Client: My target is a glutaredoxin-like protein from Desulfobulbales: MSQVEKDISQQRQQPEIHLLTLSTCFFCSTLKRQLKEAGFQYSYTDLDLLPESERDKQIEELREFNPEESFPVIIIDNVAIVGYQEERIKKELGLS

The starting binder is an antibody Fv: VH: EVQLVESGGGLVQPGGSLRLSCAASGFTFRWSDMTWVRQAPGKGLEWVSVIANPSNTYYADSVKGRFTISRHNSKNTLFLQMNSLRAEDTAVYYCARSGYRTGMDVWGQGTTVTVSS VL: DIQMTQSPSSLSASVGDRVTITCRASQSVSDYLNWYQQKPGKAPKLLIFAASNLHTGAPSRFSGSGSGTDFTLTISSLQPEDFATYYCQQAYSGLPFTFGQGTKLEIK

Folding the sequences together gives this model.
């Protein structure tokens, strides 16, 4: 397998990951570091750093599945996990 | 104004129990991770426990199974239930709030727990 | 657990001196390293977060540097109110949090 083929194969195996986080949240920071150390690419939005109107809009959009405003929320290929559910997150990422 | 005020410290015999409280004001309590840190007389700082949302809790090995951290979000109150107390639990207990990048940016004044026969 | 070792354990210095305190982690904590100042009978106060960021209200003579395992707190020109005990603390994904043993800064 050429280096180009290995790089493409590895990139295609990675899930799409987006985090909804708070900049002050310990487990949000923990999750970001764990993902980076495991070599996953991810994007994130720190809700508490957004302008108030955009923050409130995003909280409202989450209300149906996150009524307690629990963070982090990790979205893996459109599957949302609310809170730092370590074992479930590892399972969805193939790390356990 | 952001404030944390601890209470509930006192003198207790080994094997006894105490419940510490931390009253919070001036910030969105339910979004904040809250921490207990203790300091034995003449010693350095020792992390005890953290509680974050949704309800994840973690404990130092020295207190696992004996201490329980909890919170009542609608009353802006953090708790530490301390059971099976030992002499080495003697310390000033501080509550603290996580700030940006998890630096503890607000601390209470501390409450003193003394475990002695 | 991640162990944090501060050096020196104590030092004496004069007003106006440049002071350097170091902190070493037993494994990488990236930039998740905080510094606190504590005066006798008082709660700690946050000085530096994320290795190098000055906390709001902390004097500009304080600075932090480092990443990974080796970190430094510097006071560029010591003032009378800076005589205190200083603690580093890792806030990395490793639980529990751990503090260094402290560095007591005394007047010479």
């Amino acid at each position: 397998m050429s280096q180009v083929e290995k790089d493409i194969s590895q990139q295609r195996q990675q899930p799409e990951i987006h985090l909804l986080t708070l900049s002050t949240c310990f487990f949000c920071s923990t999750l970001k570091r764990q993902l980076k150390e495991a070599g996953f690419q991810y994007s994130y939005t720190d809700l508490d750093l957004l302008p108030e109107s955009e923050r409130d809009k995003q909280i409202e959009e989450l209300r149906e599945f996150n009524p307690e405003e629990s963070f982090p929320v990790i979205i893996i290929d459109n599957v949302a996990i609310v809170g730092y559910q370590e074992e479930r997150i590892k399972k969805e990422l193939g790390l356990s | 104004e952001v404030q944390l005020v601890e209470s509930g410290g006192g003198l207790v015999q080994p094997g006894g129990s105490l419940r510490l409280s931390c009253a919070a004001s001036g910030f969105t309590f339910r979004w904040s991770d809250m921490t207990w840190v203790r300091q034995a007389p003449g010693k350095g700082l020792e992390w005890v426990s953290v509680i974050a949302n949704p309800s994840n809790t973690y404990y130092a090995d020295s207190v696992k199974g004996r201490f329980t951290i909890s919170r009542h979000n609608s009353k802006n109150t953090l708790f530490l239930q301390m059971n099976s107390l030992r002499a080495e639990d003697t310390a000033v207990y501080y509550c603290a709030r996580s700030g940006y990048r998890t630096g503890m940016d607000v601390w209470g004044q501390g409450t003193t727990v003394t475990v002695s026969s | 657990d991640i162990q944090m070792t501060q050096s020196p354990s104590s030092l004496s210095a004069s007003v106006g001196d440049r002071v350097t305190i170091t902190c070493r982690a037993s494994q990488s904590v990236s930039d998740y390293l905080n510094w606190y100042q504590q005066k006798p009978g008082k709660a700690p106060k946050l000085l530096i977060f994320a290795a190098s960021n000055l906390h709001t209200g902390a004097p500009s003579r304080f600075s932090g540097s480092g990443s990974g395992t080796d970190f430094t707190l510097t006071i560029s020109s010591l003032q009378p109110e800076d005589f205190a005990t200083y603690y580093c603390q890792q806030a990395y994904s490793g639980l529990p949090f751990t503090f260094g043993q402290g560095t007591k800064l005394e007047i010479k």

How does it sit, numbering each chain sequentially?

Consultant: The structures here are computed rather than measured, and each outcome reflects how a prediction model rates the interface. The heavy chain (HC) makes most of the contacts. HC Trp31 lies against target Leu22, Arg55, Ile59 and Glu69, hydrogen-bonding to Glu69, which also forms a salt bridge with HC Arg30. HC Asp33 bonds to the backbone of target Phe26, and both chains surround Phe26 and Phe27. The light chain (LC) also reaches target Arg33 and Glu37.

Client: What happens with lysine in place of HC Pro54 and valine in place of LC Leu95?

Consultant: The variant ranks lower. Proline rests on target Ser70 and leucine on Phe27, but the mutated binder has no reliable placement, so neither mutation can be singled out.

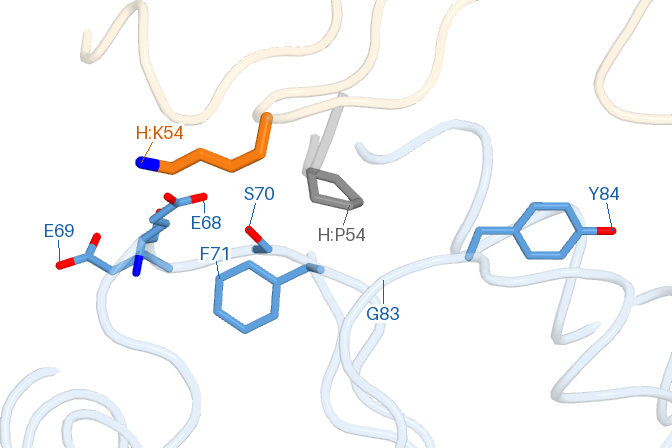
Lysine in place of HC Pro54, overlaid on the earlier pose near target Ser70 and Phe71, with old side chains gray, new ones orange and target residues blue. Here and below, any dashes link polar atoms that lie close in one sampled model; the text counts only contacts that most of the models share.

Client: And lysine in place of HC Asn53?

Consultant: Predicted binding is weaker. Asparagine touches target Ser70 and hydrogen-bonds to the Phe71 backbone. With lysine the pose is uncertain; a long, charged side chain may fit poorly against this loop.

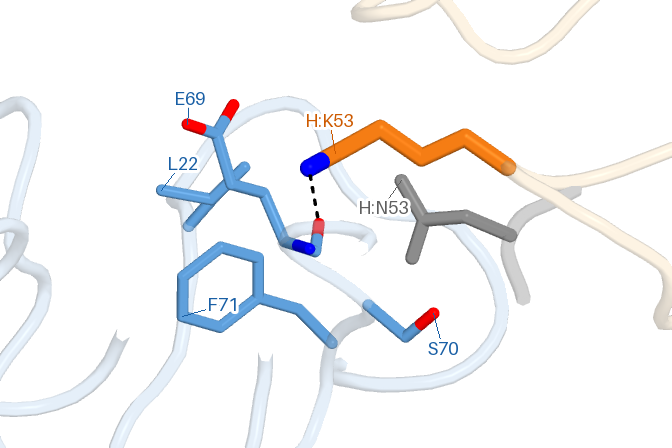
Lysine in place of HC Asn53, near target Glu69, Ser70 and Phe71.

Client: How about leucine in place of HC Pro54?

Consultant: It ranks worse, again without a trustworthy pose. Since both replacements accompany that uncertainty, proline's rigid ring may help shape the binder loop facing target Ser70.

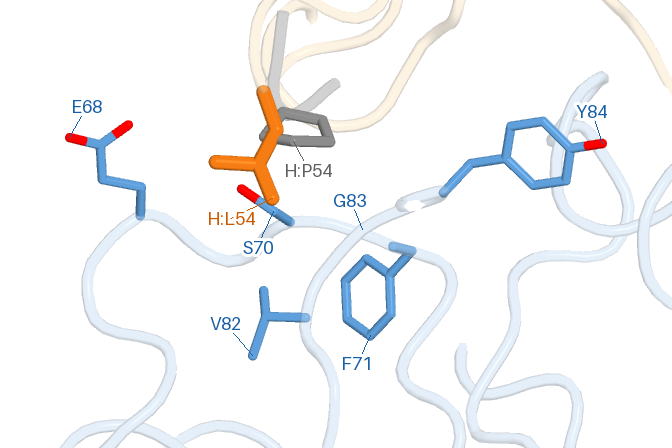
Leucine in place of HC Pro54, near target Ser70 and Phe71.

Client: What about isoleucine in place of HC Tyr100?

Consultant: That ranks higher and becomes the running best. Tyrosine lies against target Ser23, whereas isoleucine only grazes Ser23 and Thr24, so the contacts don't explain the gain.

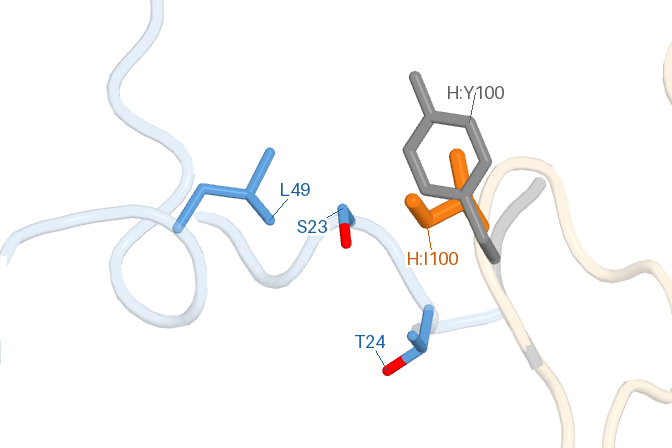
Isoleucine in place of HC Tyr100, near target Ser23 and Thr24.

Client: Suppose we add glutamate in place of HC Asp33 and threonine in place of HC Asn56?

Consultant: The pair underperforms in silico. Glutamate extends aspartate's hold on target Phe26 to Cys25 and the Phe27 backbone, and threonine meets Tyr84 where asparagine has no stable contact. However, HC Asn53 loses its bond to target Phe71 and HC Pro54 leaves Ser70, which may offset those additions.

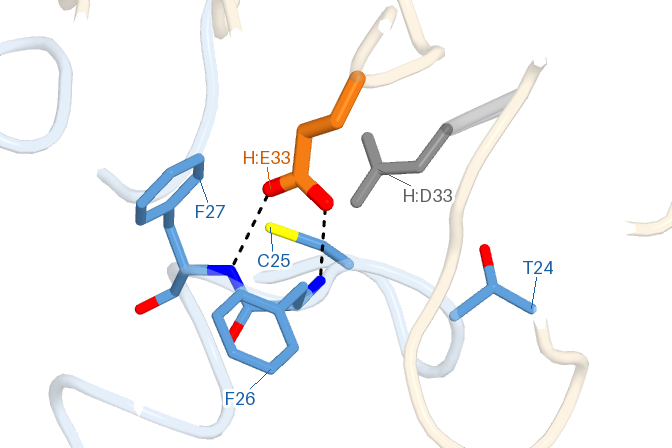
Glutamate in place of HC Asp33, near target Cys25, Phe26 and Phe27.

Client: And isoleucine in place of LC Ala91?

Consultant: It ranks below the running best. Alanine makes no lasting contact, and isoleucine just brushes target Phe26. HC Ile100 gains that ring, but HC Thr102 loses it and HC Arg101 loses a backbone bond to target Ser23. The added bulk may disturb the neighboring HC loop.

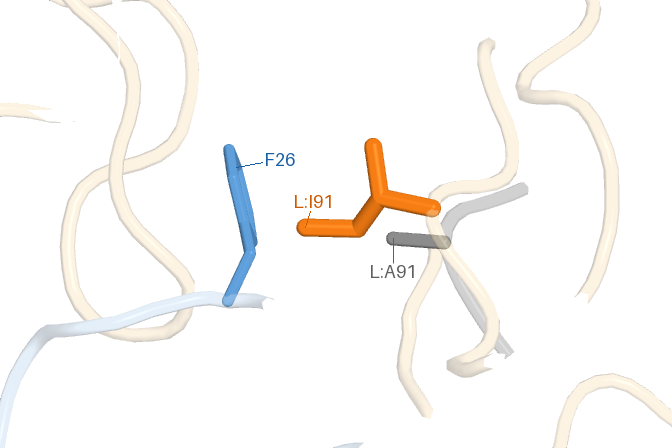
Isoleucine in place of LC Ala91 beside target Phe26, with the old binder overlaid on the new pose.

Client: What about these HC mutations together: glutamate in place of Asp33, arginine in place of Ser55, threonine in place of Asn56 and leucine in place of Ser98?

Consultant: This variant is predicted to bind far more tightly, and all four carry forward. Glutamate again bonds to the backbone of target Phe26 and Phe27, its extra length plausibly helping it reach. Arginine hydrogen-bonds to target Gln85, where serine has no steady partner. Threonine contacts Phe27 and Tyr84, bonding to the latter's backbone. Leucine skims Phe26, where serine skims Thr24. Glutamate and threonine rank lower by themselves, so the gain appears to need arginine, leucine or both.

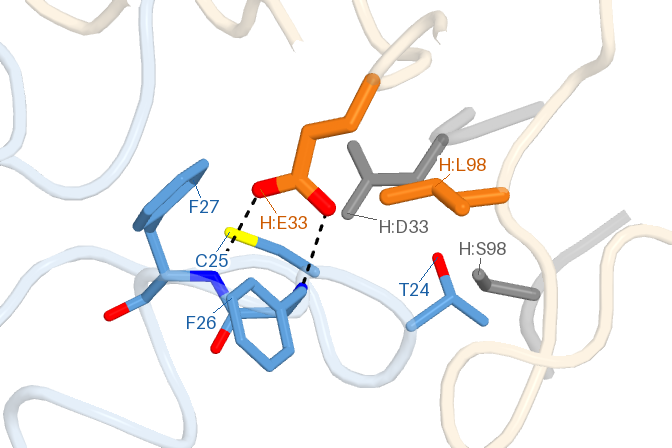
Glutamate in place of HC Asp33 and leucine in place of HC Ser98, near target Thr24, Cys25, Phe26 and Phe27.

Client: Next, leucine in place of HC Gly99 and tyrosine in place of HC Ile100?

Consultant: Predicted binding is stronger, making this the running best. Both old residues only graze target Thr24. Leucine now packs against it, while tyrosine forms a backbone-to-backbone hydrogen bond with it and also covers Cys25, Phe26 and Ser29. Tyrosine reaches much more of the target than in the starting design, suggesting that its value depends on its neighbors.

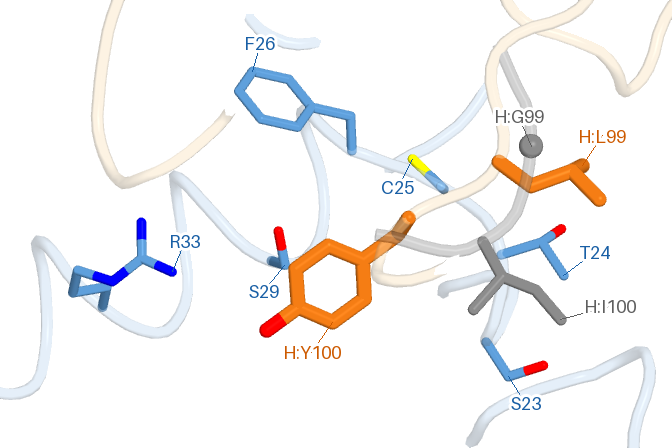
Leucine in place of HC Gly99 and tyrosine in place of HC Ile100, near target Thr24, Cys25, Phe26 and Ser29.

Client: What does aspartate in place of LC Tyr92 do?

Consultant: The ranking is about the same, and the running best stands. Tyrosine by now only brushes target Phe26 and Arg33, and aspartate brushes Phe26, so little seems to be at stake.

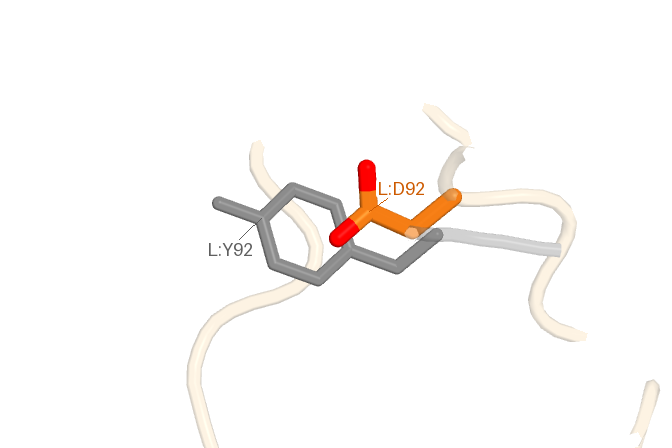
Aspartate in place of LC Tyr92, with no target residue close enough to show.

Client: And tyrosine in place of HC Thr56, with aspartate in place of LC Tyr32?

Consultant: They rank worse. The new tyrosine reaches target Gly83, Tyr84 and Gln85, hydrogen-bonding to Gln85, but gives up threonine's Phe27 contact and Tyr84 backbone bond. Aspartate loses a faint touch on target Arg33 and forms no salt bridge despite the opposite charge. Either mutation could be responsible.

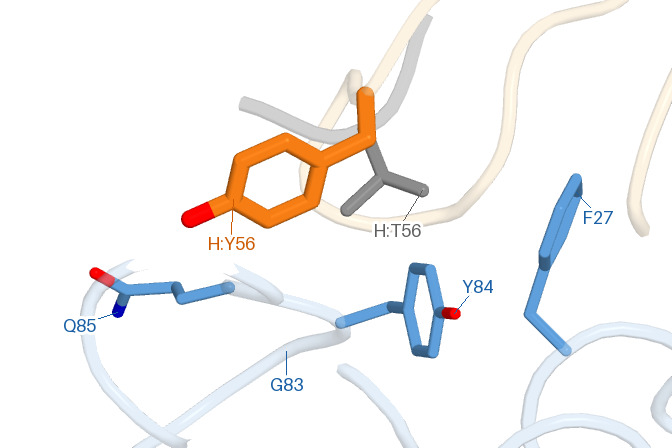
Tyrosine in place of HC Thr56, near target Phe27, Gly83, Tyr84 and Gln85.

Client: How about phenylalanine in place of HC Tyr100 and lysine in place of LC Ala91?

Consultant: The variant is predicted to bind more weakly. Phenylalanine keeps the backbone bond to target Thr24 but loses Cys25 and Phe26. Lysine, like alanine, scarcely meets Phe26. The cost could come from the missing hydroxyl or from placing a charge beside a hydrophobic patch.

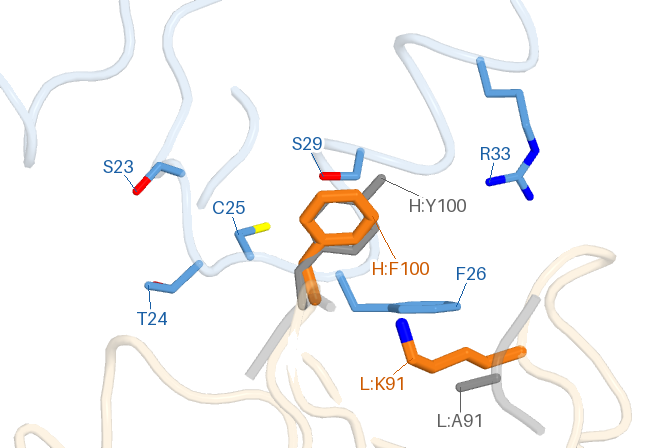
Phenylalanine in place of HC Tyr100 and lysine in place of LC Ala91, near target Thr24, Cys25, Phe26 and Ser29.

Client: What about leucine in place of HC Trp31?

Consultant: It ranks far lower. Leucine keeps target Leu22 and picks up Phe71, but loses Arg55, Ile59 and Glu69. This site appears to need tryptophan's broad ring and its hydrogen-bonding nitrogen, neither of which leucine offers.

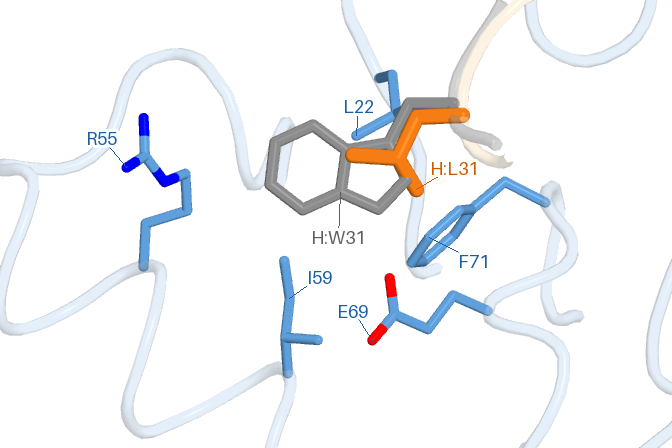
Leucine in place of HC Trp31, near target Leu22, Arg55, Ile59, Glu69 and Phe71.

Client: And serine in place of HC Asn53?

Consultant: Predicted binding is essentially unchanged, so asparagine stays. It now just rests on target Ser70, without its original bond to Phe71, and serine touches Ser70 more lightly. A small polar residue seems sufficient.

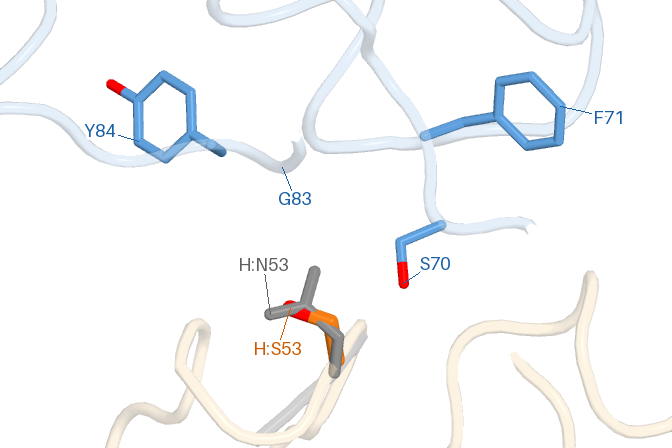
Serine in place of HC Asn53, near target Ser70 and Phe71.

Client: Suppose we put serine in place of HC Arg55 and glycine in place of HC Leu99?

Consultant: That ranks far worse. Serine loses target Gln85, and glycine hardly reaches Thr24. HC Tyr100 also loses its backbone bond to Thr24, hinting that leucine helps position it, although the two reversions can't be separated.

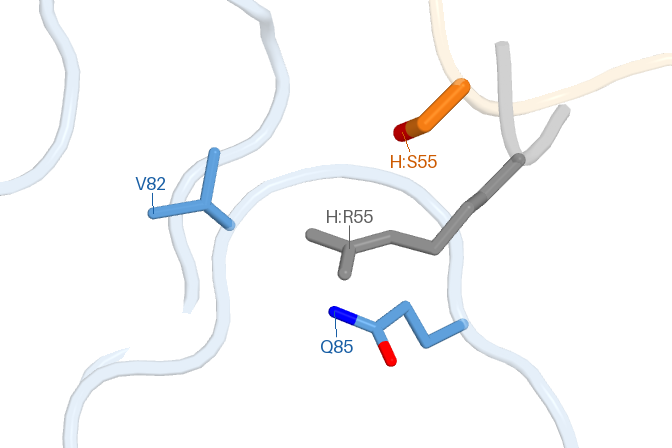
Serine in place of HC Arg55, near target Val82 and Gln85.

Client: What about proline in place of HC Arg55 and aspartate in place of LC Tyr32?

Consultant: This combination underperforms in silico. Arginine's contact with target Gln85 disappears, as does tyrosine's light touch on Arg33. HC Asn53 gains bonds to the target backbone, but HC Thr56 stops packing against target Phe27 and Tyr84. Proline may reshape the loop, though aspartate could contribute to the drop.

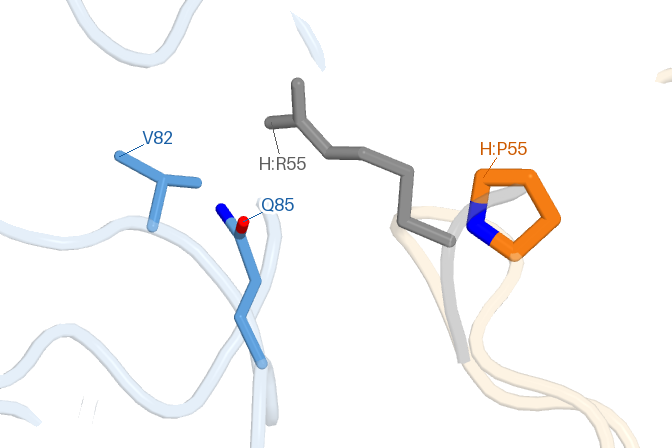
Proline in place of HC Arg55, near target Val82 and Gln85.

Client: And proline in place of HC Tyr100?

Consultant: Predicted binding is much weaker. Proline touches the same target residues, but the backbone bond to Thr24 is gone, as is the bond from HC Thr56 to target Tyr84. Proline lacks a backbone NH and restricts loop shape, and either could explain the loss.

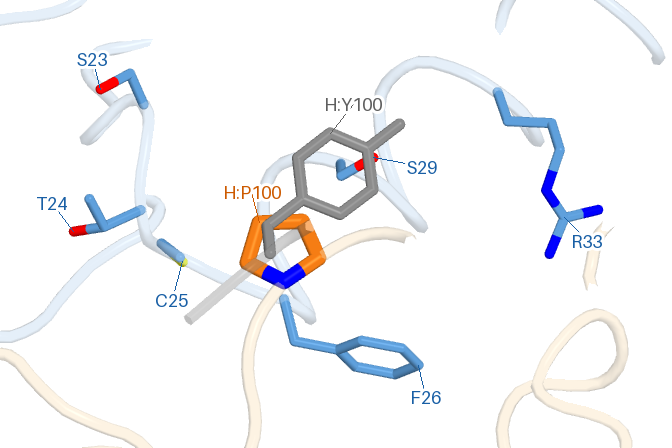
Proline in place of HC Tyr100, near target Thr24, Cys25, Phe26 and Ser29.

Client: What about tyrosine in place of both HC Ala52 and HC Asn53, isoleucine in place of HC Thr56, and methionine in place of LC Phe97?

Consultant: The variant ranks far lower and has no dependable pose. The original residues contact target Phe26, Phe27, Ser70 and Tyr84. Two new rings may crowd that surface, but no single mutation can be blamed.

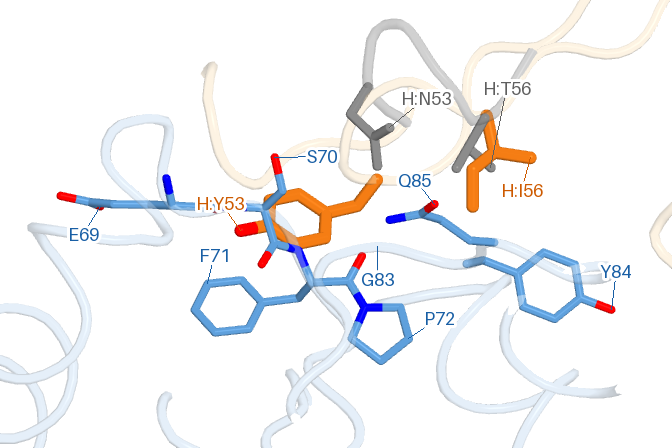
Tyrosine in place of HC Asn53 and isoleucine in place of HC Thr56, overlaid on the earlier pose near target Ser70, Phe71 and Tyr84.

Client: And proline in place of HC Tyr100 with phenylalanine in place of LC Tyr32?

Consultant: It is predicted to bind far more weakly. Phenylalanine sits more firmly against target Arg33 than tyrosine does, but proline again lacks the Thr24 backbone bond. Given its result alone, proline is the likely cause.

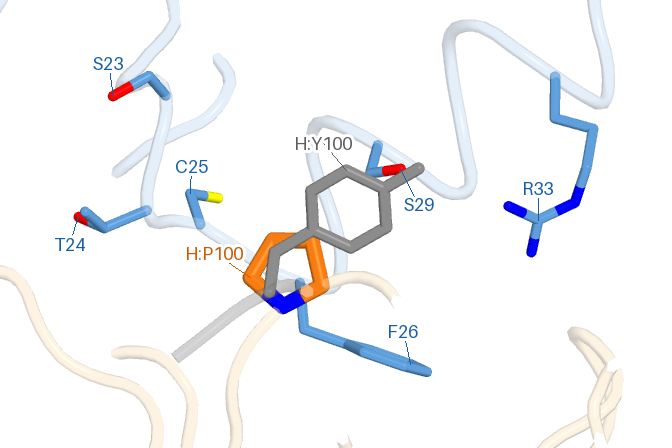
Proline in place of HC Tyr100, near target Thr24, Phe26, Ser29 and Arg33.

Client: Which design is best overall?

Consultant: The one carrying HC Glu33, Arg55, Thr56, Leu98 and Leu99, with Tyr100 restored and the LC unchanged. It ranks far higher than the start, with a confidently predicted interface.

Its sequence is: VH: EVQLVESGGGLVQPGGSLRLSCAASGFTFRWSEMTWVRQAPGKGLEWVSVIANPRTTYYADSVKGRFTISRHNSKNTLFLQMNSLRAEDTAVYYCARLLYRTGMDVWGQGTTVTVSS VL: DIQMTQSPSSLSASVGDRVTITCRASQSVSDYLNWYQQKPGKAPKLLIFAASNLHTGAPSRFSGSGSGTDFTLTISSLQPEDFATYYCQQAYSGLPFTFGQGTKLEIK

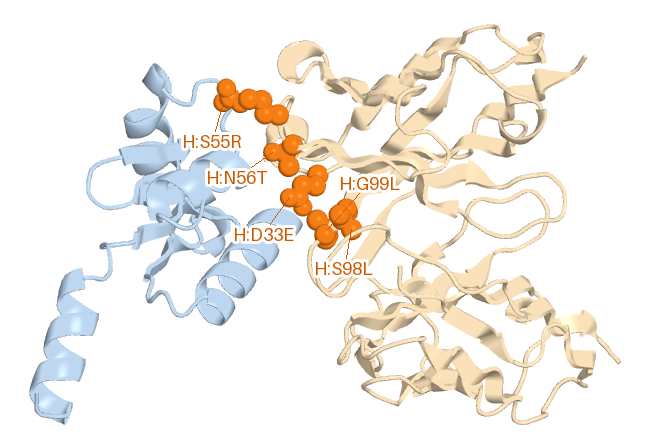
The final complex, with the target pale blue, the binder pale orange and side chains that differ from the start as orange spheres.

Client: So what does this target want from a binder?

Consultant: The predictions favor tryptophan at HC 31, spanning target Leu22, Arg55, Ile59 and Glu69, and tyrosine at HC 100 with leucine at HC 99, covering Thr24 and bonding to its backbone. As a set, they favor glutamate at HC 33 for the Phe26 and Phe27 backbone, arginine at HC 55 for Gln85, threonine at HC 56 for Tyr84, and leucine at HC 98 for Phe26. Other hydrophobic side chains, including LC Leu95 and Phe97, remain around the target's two phenylalanines. HC 53 suits a small polar residue, while LC 92 seems tolerant.

They disfavor shrinking HC Trp31, putting proline at HC 100, enlarging HC Asn53 or LC Ala91, and replacing HC Pro54 or Arg55, though some of that evidence comes from combined mutations.